# Side-chain replacements in a minibinder against a YbaB/EbfC family protein

The target was a YbaB/EbfC family DNA-binding protein from Gordonia.

Target sequence: MLAELDRQRTELDRAATALSTLTSRALSTDRLVSVTVNARGLLVDVTIEPLALRRYRADQLAALLTGLSGQADEALRRQRESILRAAADPEPTLADVRDGSGRGDDV

Starting binder sequence: MSSKIRLNVEMPRELIVKLLKVGLSPEDQEDLQEIQDKHAKKLAKYADDDEMIEKLQDEFFKEVEEFIEEVKEKQ

A model of the two together, with the target as the first chain:
């Protein structure tokens, strides 16, 4: 019982860490602008090539950043669902049974 | 050279575009990071006070606008 609870805590900690560090990147179709969002939906990196600065007005760039942010955020949501499904996979007990004490629990 | 901005607080897209267009030196990027860090500390201090959070965000946006103008004057 205590080993089972400790293993559950470890798996939850891994899922929480993966979720908290998750980022997603979107690139414009002309490949001149990219954005990266973090798990809270904040833009954490924005990169723009010089040609885009000459080609687009400020309002066009703002709209492009908004669109790319949405694309990256949607991709992030899909990744978040995948991580949560993996964490809900009932059988970390295979690792526990295999080793008697489980590699992931204490190593 | 590509223009890059690293962010740790929420910022309107128009300000992000202005920062990208003005072009920040490494020193300017460090100054911007300090402005952001100061704002993040204030947000954490007043996390439960929505009225103060709104005021702090308005003050931060104004501070970034002033920073952009200062950078433009150096160029």
């Amino acid at each position: 019982m205590l080993a089972e609870l400790d293993r559950q805590r470890t798996e939850l900690d891994r899922a929480a860490t993966a979720l908290s560090t998750l980022t997603s990147r979107a690139l414009s179709t002309d490949r001149l602008v990219s954005v990266t969002v973090n798990a809270r939906g904040l833009l954490v990196d924005v990169t723009i090539e010089p040609l885009a600065l000459r080609r687009y007005r400020a309002d066009q760039l703002a709209a492009l950043l908004t669109g790319l942010s949405g694309q990256a955020d949607e991709a992030l949501r899909r990744q978040r669902e995948s991580i949560l499904r993996a964490a809900a996979d009932p059988e970390p007990t295979l690792a526990d049974v295999r080793d008697g004490s489980g590699r992931g629990d204490d190593v | 050279m590509s223009s890059k901005i690293r962010l740790n607080v929420e910022m309107p897209r128009e300000l992000i575009v202005k920062l990208l267009k003005v072009g920040l030196s490494p020193e300017d990027q460090e100054d911007l990071q300090e402005i952001q860090d100061k704002h993040a500390k204030k947000l954490a201090k007043y996390a439960d006070d929505d009225e103060m959070i709104e005021k702090l965000q308005d003050e931060f946006f104004k501070e970034v606008e002033e920073f952009i103008e200062e950078v433009k004057e150096k160029q």

All structures and binding outcomes described here were computed rather than measured.

## The binder's first strand and its flanking loops

In step 1, the L7I replacement greatly strengthened the predicted interaction with the target. L7, in the binder's first strand, had rested against target L43 and formed a backbone hydrogen bond with target V44. I7 instead paired with and packed against target V46, while binder I5 gained backbone pairing with target I48 and side-chain contact with I48 and L53. The strand thus appeared to shift register, perhaps helped by the preference of β-branched isoleucine for extended conformations. This variant became the template, the design on which further replacements were made.

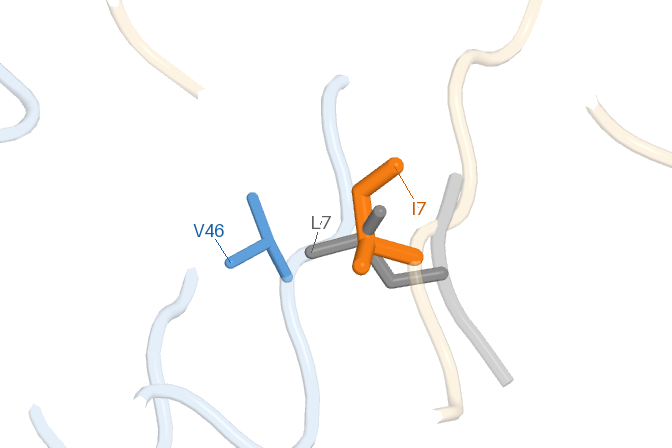
L7I beside target V46, with the old binder overlaid on the new pose (old side chain gray, new side chain orange, target residues blue). These views use one predicted model apiece and draw its polar contacts as dashes; the text counts only contacts that most of the models share.

Step 2 placed S3Y/M11Y on the binder, and predicted affinity fell far below that of the template. Both positions lay in loops. S3 had only grazed target P50 and L53, whereas Y3 lay against target T47 and I48; Y11 kept the backbone hydrogen bond to target L43. Binder I7 gained contact with target V44 and D45, but K4 lost its salt bridge to target E49, and I5 lost its pairing and packing with target I48. Disturbance of this end of the strand may explain the decline.

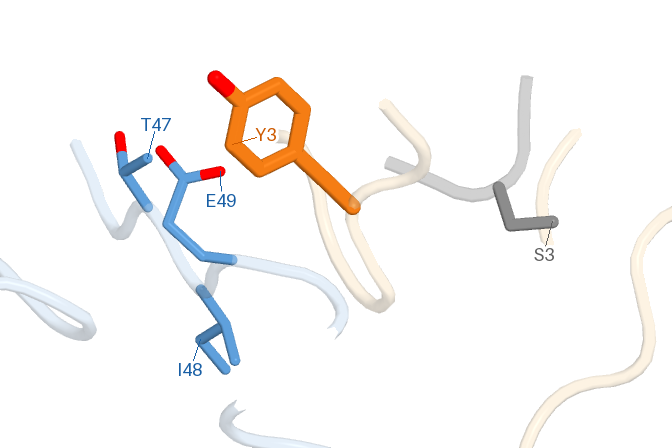
S3Y near target T47, I48 and E49, with the old binder overlaid on the new pose.

In step 3 the binder was altered by I7Y/I16M, and its modelled grip on the target loosened. Y7 retained the contacts with target V46, and M16, in the first helix, added V46 to its target partners L43 and L65. Binder R13 gained a hydrogen bond to the target G41 backbone, but I5 and R6 no longer packed against target I48 and T47, respectively. The strand may have seated less well, through either replacement.

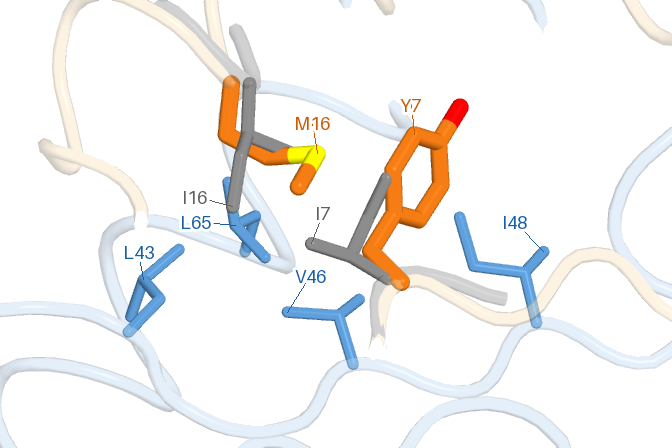
I7Y and I16M with target L43, V46, I48 and L65.

For the S3L/E10W variant of step 4, binding was predicted to deteriorate sharply. In the template, binder S3 made little contact, but loop residue E10 hydrogen-bonded to target N38, formed a salt bridge with R40 and lay against L42 and V44. The variant could not be placed reliably, so its contacts were unknown. Tryptophan cannot supply that salt bridge, a plausible cause that was not separated from S3L.

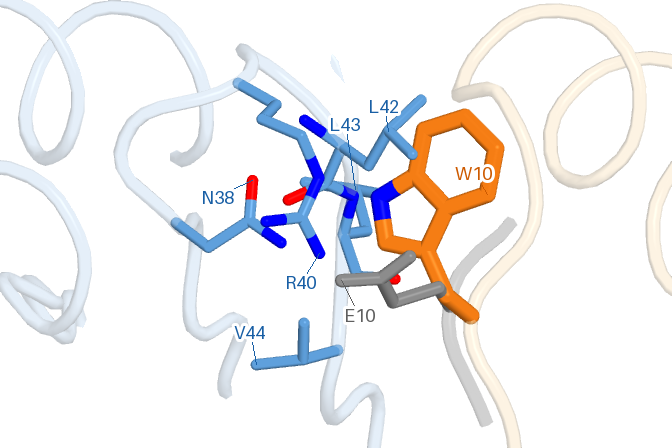
E10W superimposed on the template's pose, with target N38, R40, L42, L43 and V44.

The effect of S3E/V9I in step 5 was to reduce computed binding greatly. Binder position 3 still only brushed target P50, and loop position 9 remained at the fringe of target L43 and V44, so the contacts did not explain the result. Every replacement of S3 had accompanied a large decline, although always with a second replacement.

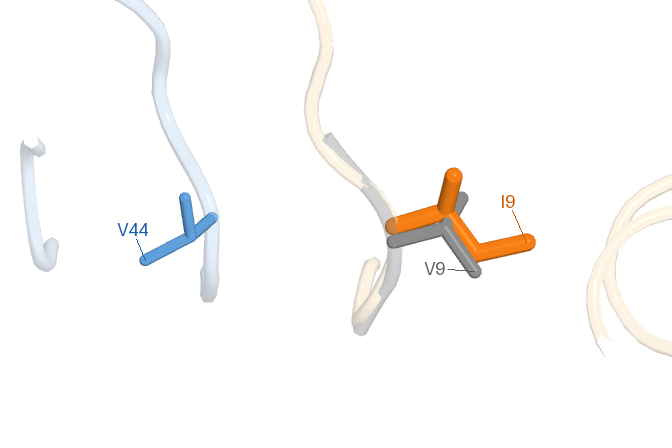
V9I beside target V44.

Predicted affinity after K4V/P12Y, in step 6, was much reduced. In the binder's loops, K4 had contacted target T47 and P50 and formed a salt bridge with E49, while P12 had rested on target L42. No dependable arrangement emerged for the variant. Valine removed a charge and tyrosine released proline's restraint on the backbone, and either could have mattered.

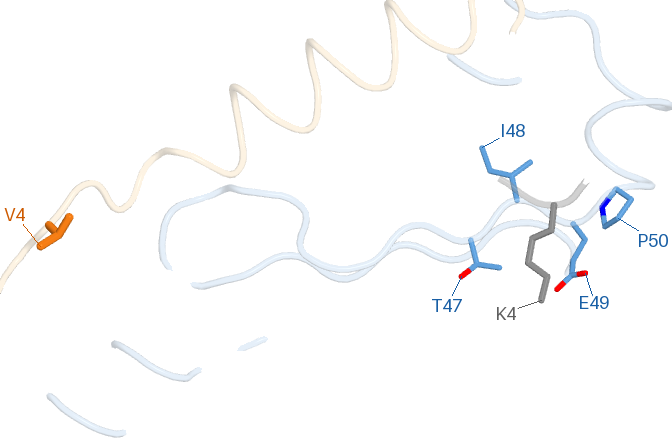
K4V superimposed on the template's pose, with target T47, I48, E49 and P50.

In the E10Q/V17L variant of step 7, the modelled interaction was severely weakened. Binder E10 had engaged target N38 and R40, and V17, in the first helix, had touched target A62; the variant's position was too uncertain to assign contacts. Glutamine can hydrogen-bond but lacks the charge that complements R40, although the larger leucine might also have fitted poorly against the target helix. The template still carried L7I alone.

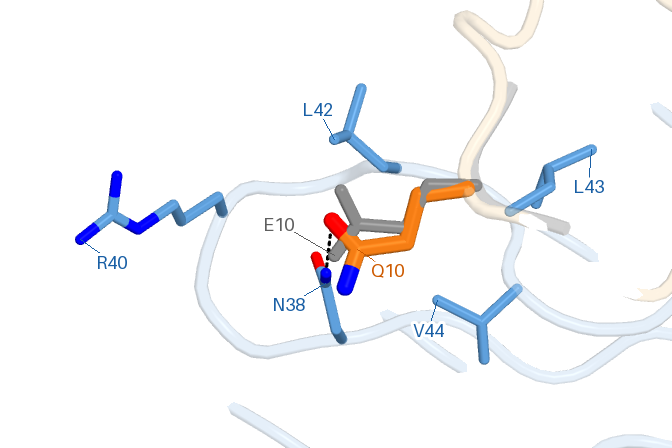
E10Q with target N38, R40, L42, L43 and V44.

## The hydrophobic face of the binder's strand and first helix

Step 8 introduced I5L/I16F, and predicted affinity increased relative to the template. Binder L5 preserved the backbone pairing with target I48 and the packing against I48 and L53. F16 kept the contacts of I16 with target L43 and L65 and also reached V46 and I48, while binder R13 gained a hydrogen bond to the target G41 backbone. Either a better leucine fit or wider nonpolar coverage could have helped. Both replacements entered the template.

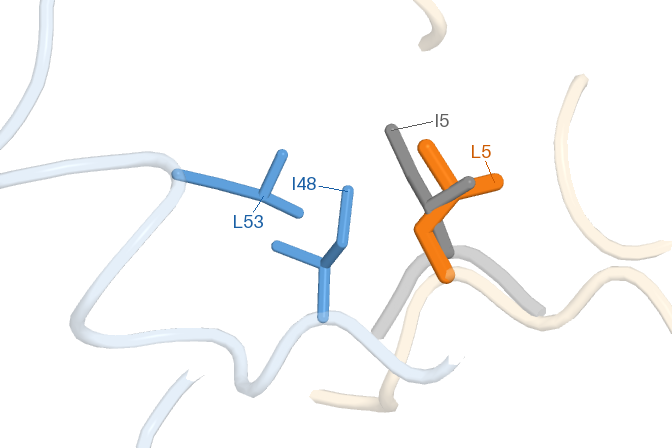
I5L with target I48 and L53.

In step 9 the binder was altered by M1S/F16V, and its computed grip tightened. Binder position 1 had no persistent target contact as either residue. V16 kept target L43 and L65 but gave up V46 and I48, so the contacts offered no clear reason for the gain. The aromatic ring's extra reach was apparently dispensable, though the benefit could not be assigned to valine alone. Both replacements were carried forward.

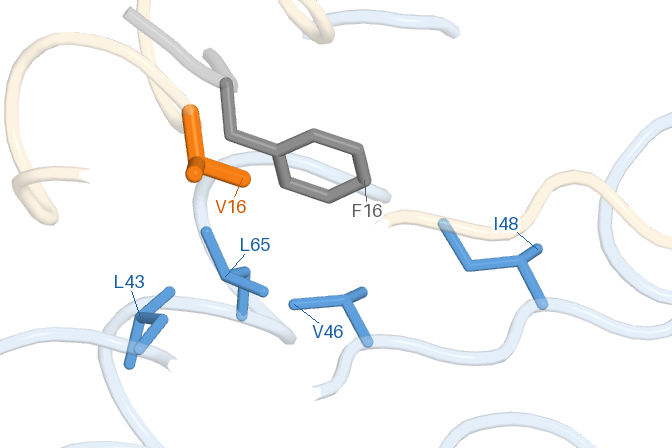
F16V with target L43, V46, I48 and L65.

## The rim near target E49 and L53

For K4E, in step 10, binding was predicted to persist essentially unchanged. Binder K4 had lain against target T47 and E49 and formed a salt bridge with the latter, whereas E4 put a negative charge near E49. Tolerance of this reversal suggested that the ion pair contributed little, as is common where water screens charges. The template kept K4.

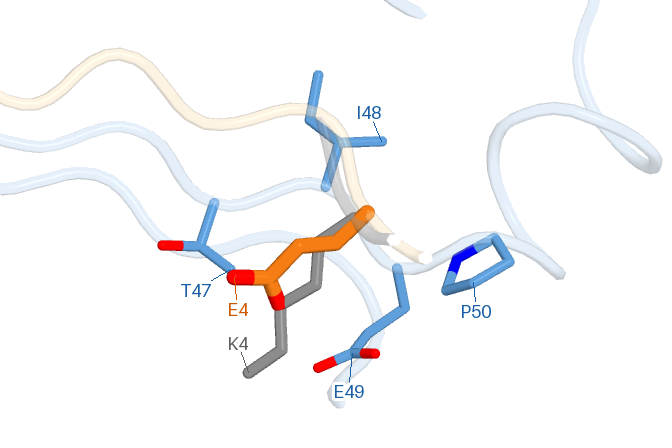
K4E with target T47, I48, E49 and P50.

In step 11, K4E/Q29A did almost nothing to computed binding. Binder E4 again exchanged the salt bridge for a like-charge approach to target E49, this time also touching target P50. Q29, in the binder's second helix, had only skimmed target L53, and A29 made no lasting contact. That marginal interaction seemed expendable.

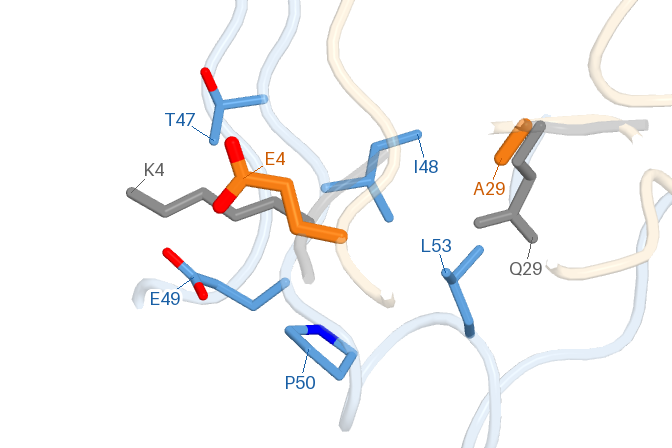
K4E and Q29A with target T47, I48, E49, P50 and L53.

Expected affinity after Q29K/D58K, in step 12, was about the same. Binder K29 stayed at the edge of target L53, and binder position 58, in the third helix, had no stable target contact before or after. Packing of binder K4, L5 and K21 against target T47, L53 and A62, respectively, was lost without evident net cost.

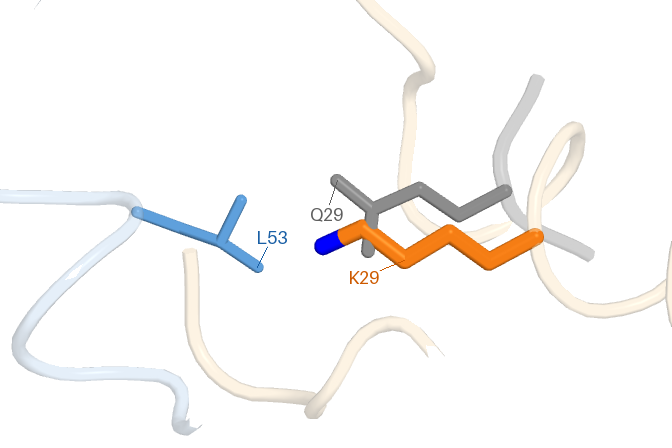
Q29K beside target L53.

In the K4E/E66D variant of step 13, the predicted interaction was preserved. Binder E4 once more sat near target E49 in place of the salt bridge, and neither acidic residue at binder position 66, in the third helix, engaged the target consistently. The result again suggested a permissive rim, and the template remained that of step 9.

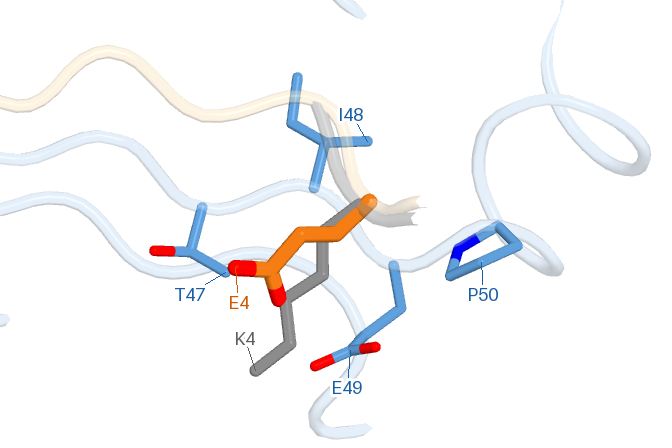
K4E near target T47, I48, E49 and P50.

## The paired strands and the adjacent target helix

Step 14 placed I7K/E10D on the binder, and predicted affinity dropped steeply relative to the template. Binder I7 had paired with target V46, and E10 had engaged target N38, R40 and L42; no trustworthy pose was obtained for the variant. Lysine brought charge to a nonpolar contact, while aspartate kept the acidic group but shortened its reach. Either might have undermined the interface.

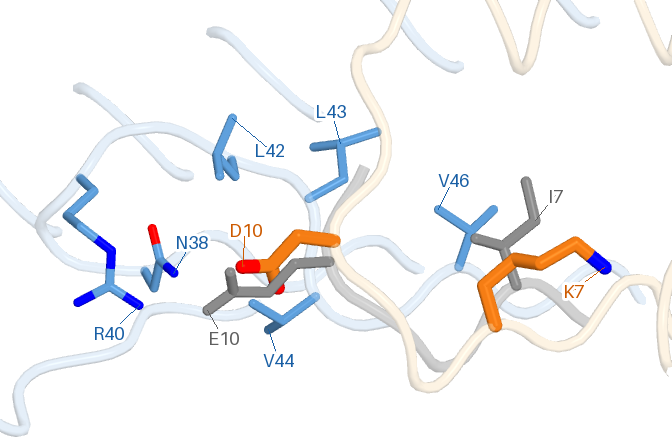
I7K and E10D with target N38, R40, L42, L43, V44 and V46.

In step 15 the binder was altered by R13Y alone, which loosened its modelled grip. R13, in the first helix, had lain against target S69 and formed a salt bridge with D73. Y13 instead contacted target L65 and T66 and hydrogen-bonded to T66. These contacts apparently failed to compensate, suggesting that this salt bridge mattered more than the one made by binder K4.

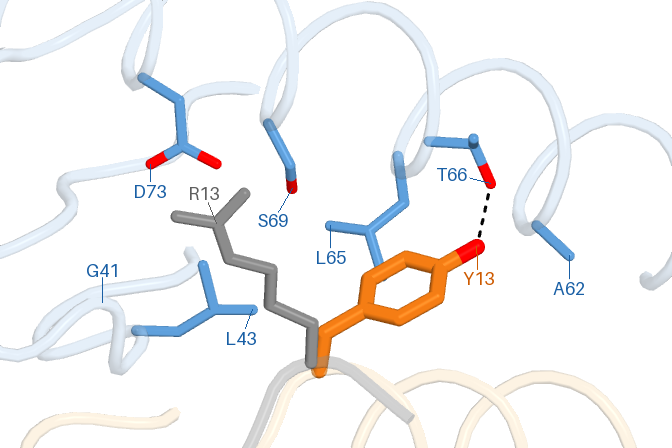
R13Y with target G41, L43, A62, L65, T66, S69 and D73.

For the I7W variant of step 16, binding was expected to deteriorate. W7 maintained isoleucine's backbone pairing and packing with target V46, but neighboring binder R6 lost its hydrogen bond to target T47. The bulky ring may have disturbed the strand's seating, consistent with the tyrosine-containing variant of step 3.

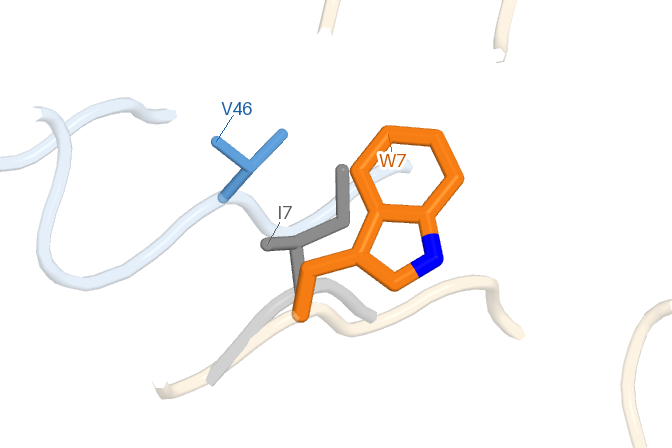
I7W beside target V46.

The effect of N8W/R13Y in step 17 was to reduce predicted binding. Binder loop position 8 made only glancing contact with target V44 and D45 as either residue. Y13 gave up arginine's interactions with target S69 and D73 and settled against target L43, while binder R6 lost its packing against target T47. As in step 15, loss of the D73 salt bridge was a plausible cause.

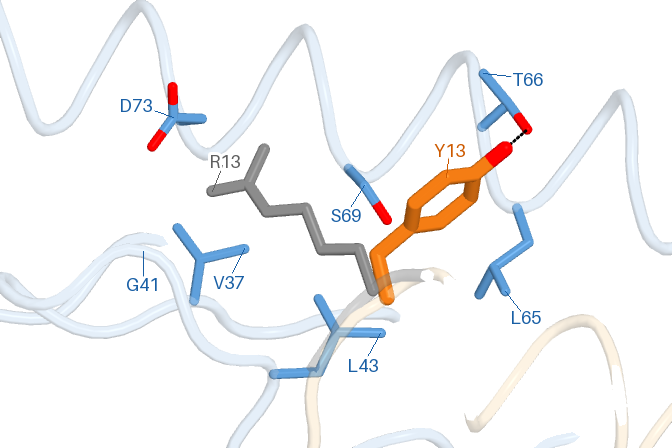
R13Y with target V37, G41, L43, L65, T66, S69 and D73.

## The interface as a whole

The highest-ranked design was the template from step 9. It differed from the start by M1S/I5L/L7I/I16V, had a confidently modelled interface and was predicted to bind far better.

Final binder sequence: SSSKLRINVEMPRELVVKLLKVGLSPEDQEDLQEIQDKHAKKLAKYADDDEMIEKLQDEFFKEVEEFIEEVKEKQ

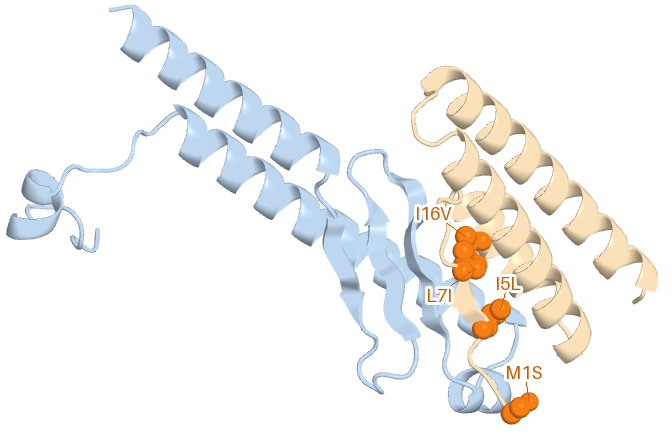
The whole final complex, with the target pale blue, the binder pale orange and side chains that differ from the start as orange spheres.

The predictions favored a binder that paired its backbone with the target's strand, joining binder L5, I7 and M11 to target I48, V46 and L43, respectively. The clearest preference was for isoleucine at position 7, which outranked both leucine and tryptophan in single replacements. Aliphatic side chains covered the neighboring nonpolar surface: binder L5 on target I48 and L53, V16 on target L43 and L65, and the unvaried L20 on target I48, L61 and L65. Position 16 did not need an aromatic ring.

Among polar contacts, the predictions favored arginine at binder position 13, opposite target D73, and probably glutamate at position 10, opposite target N38 and R40. Binder R6 complemented target D45 and T47 but was never replaced. Position 4 tolerated charge reversal, and positions 29, 58 and 66 accepted the replacements tried. The predictions argued against aromatic residues at positions 7 and 13 and, on the weaker evidence of paired replacements, against lysine at position 7 or changes to binder S3, E10 and P12.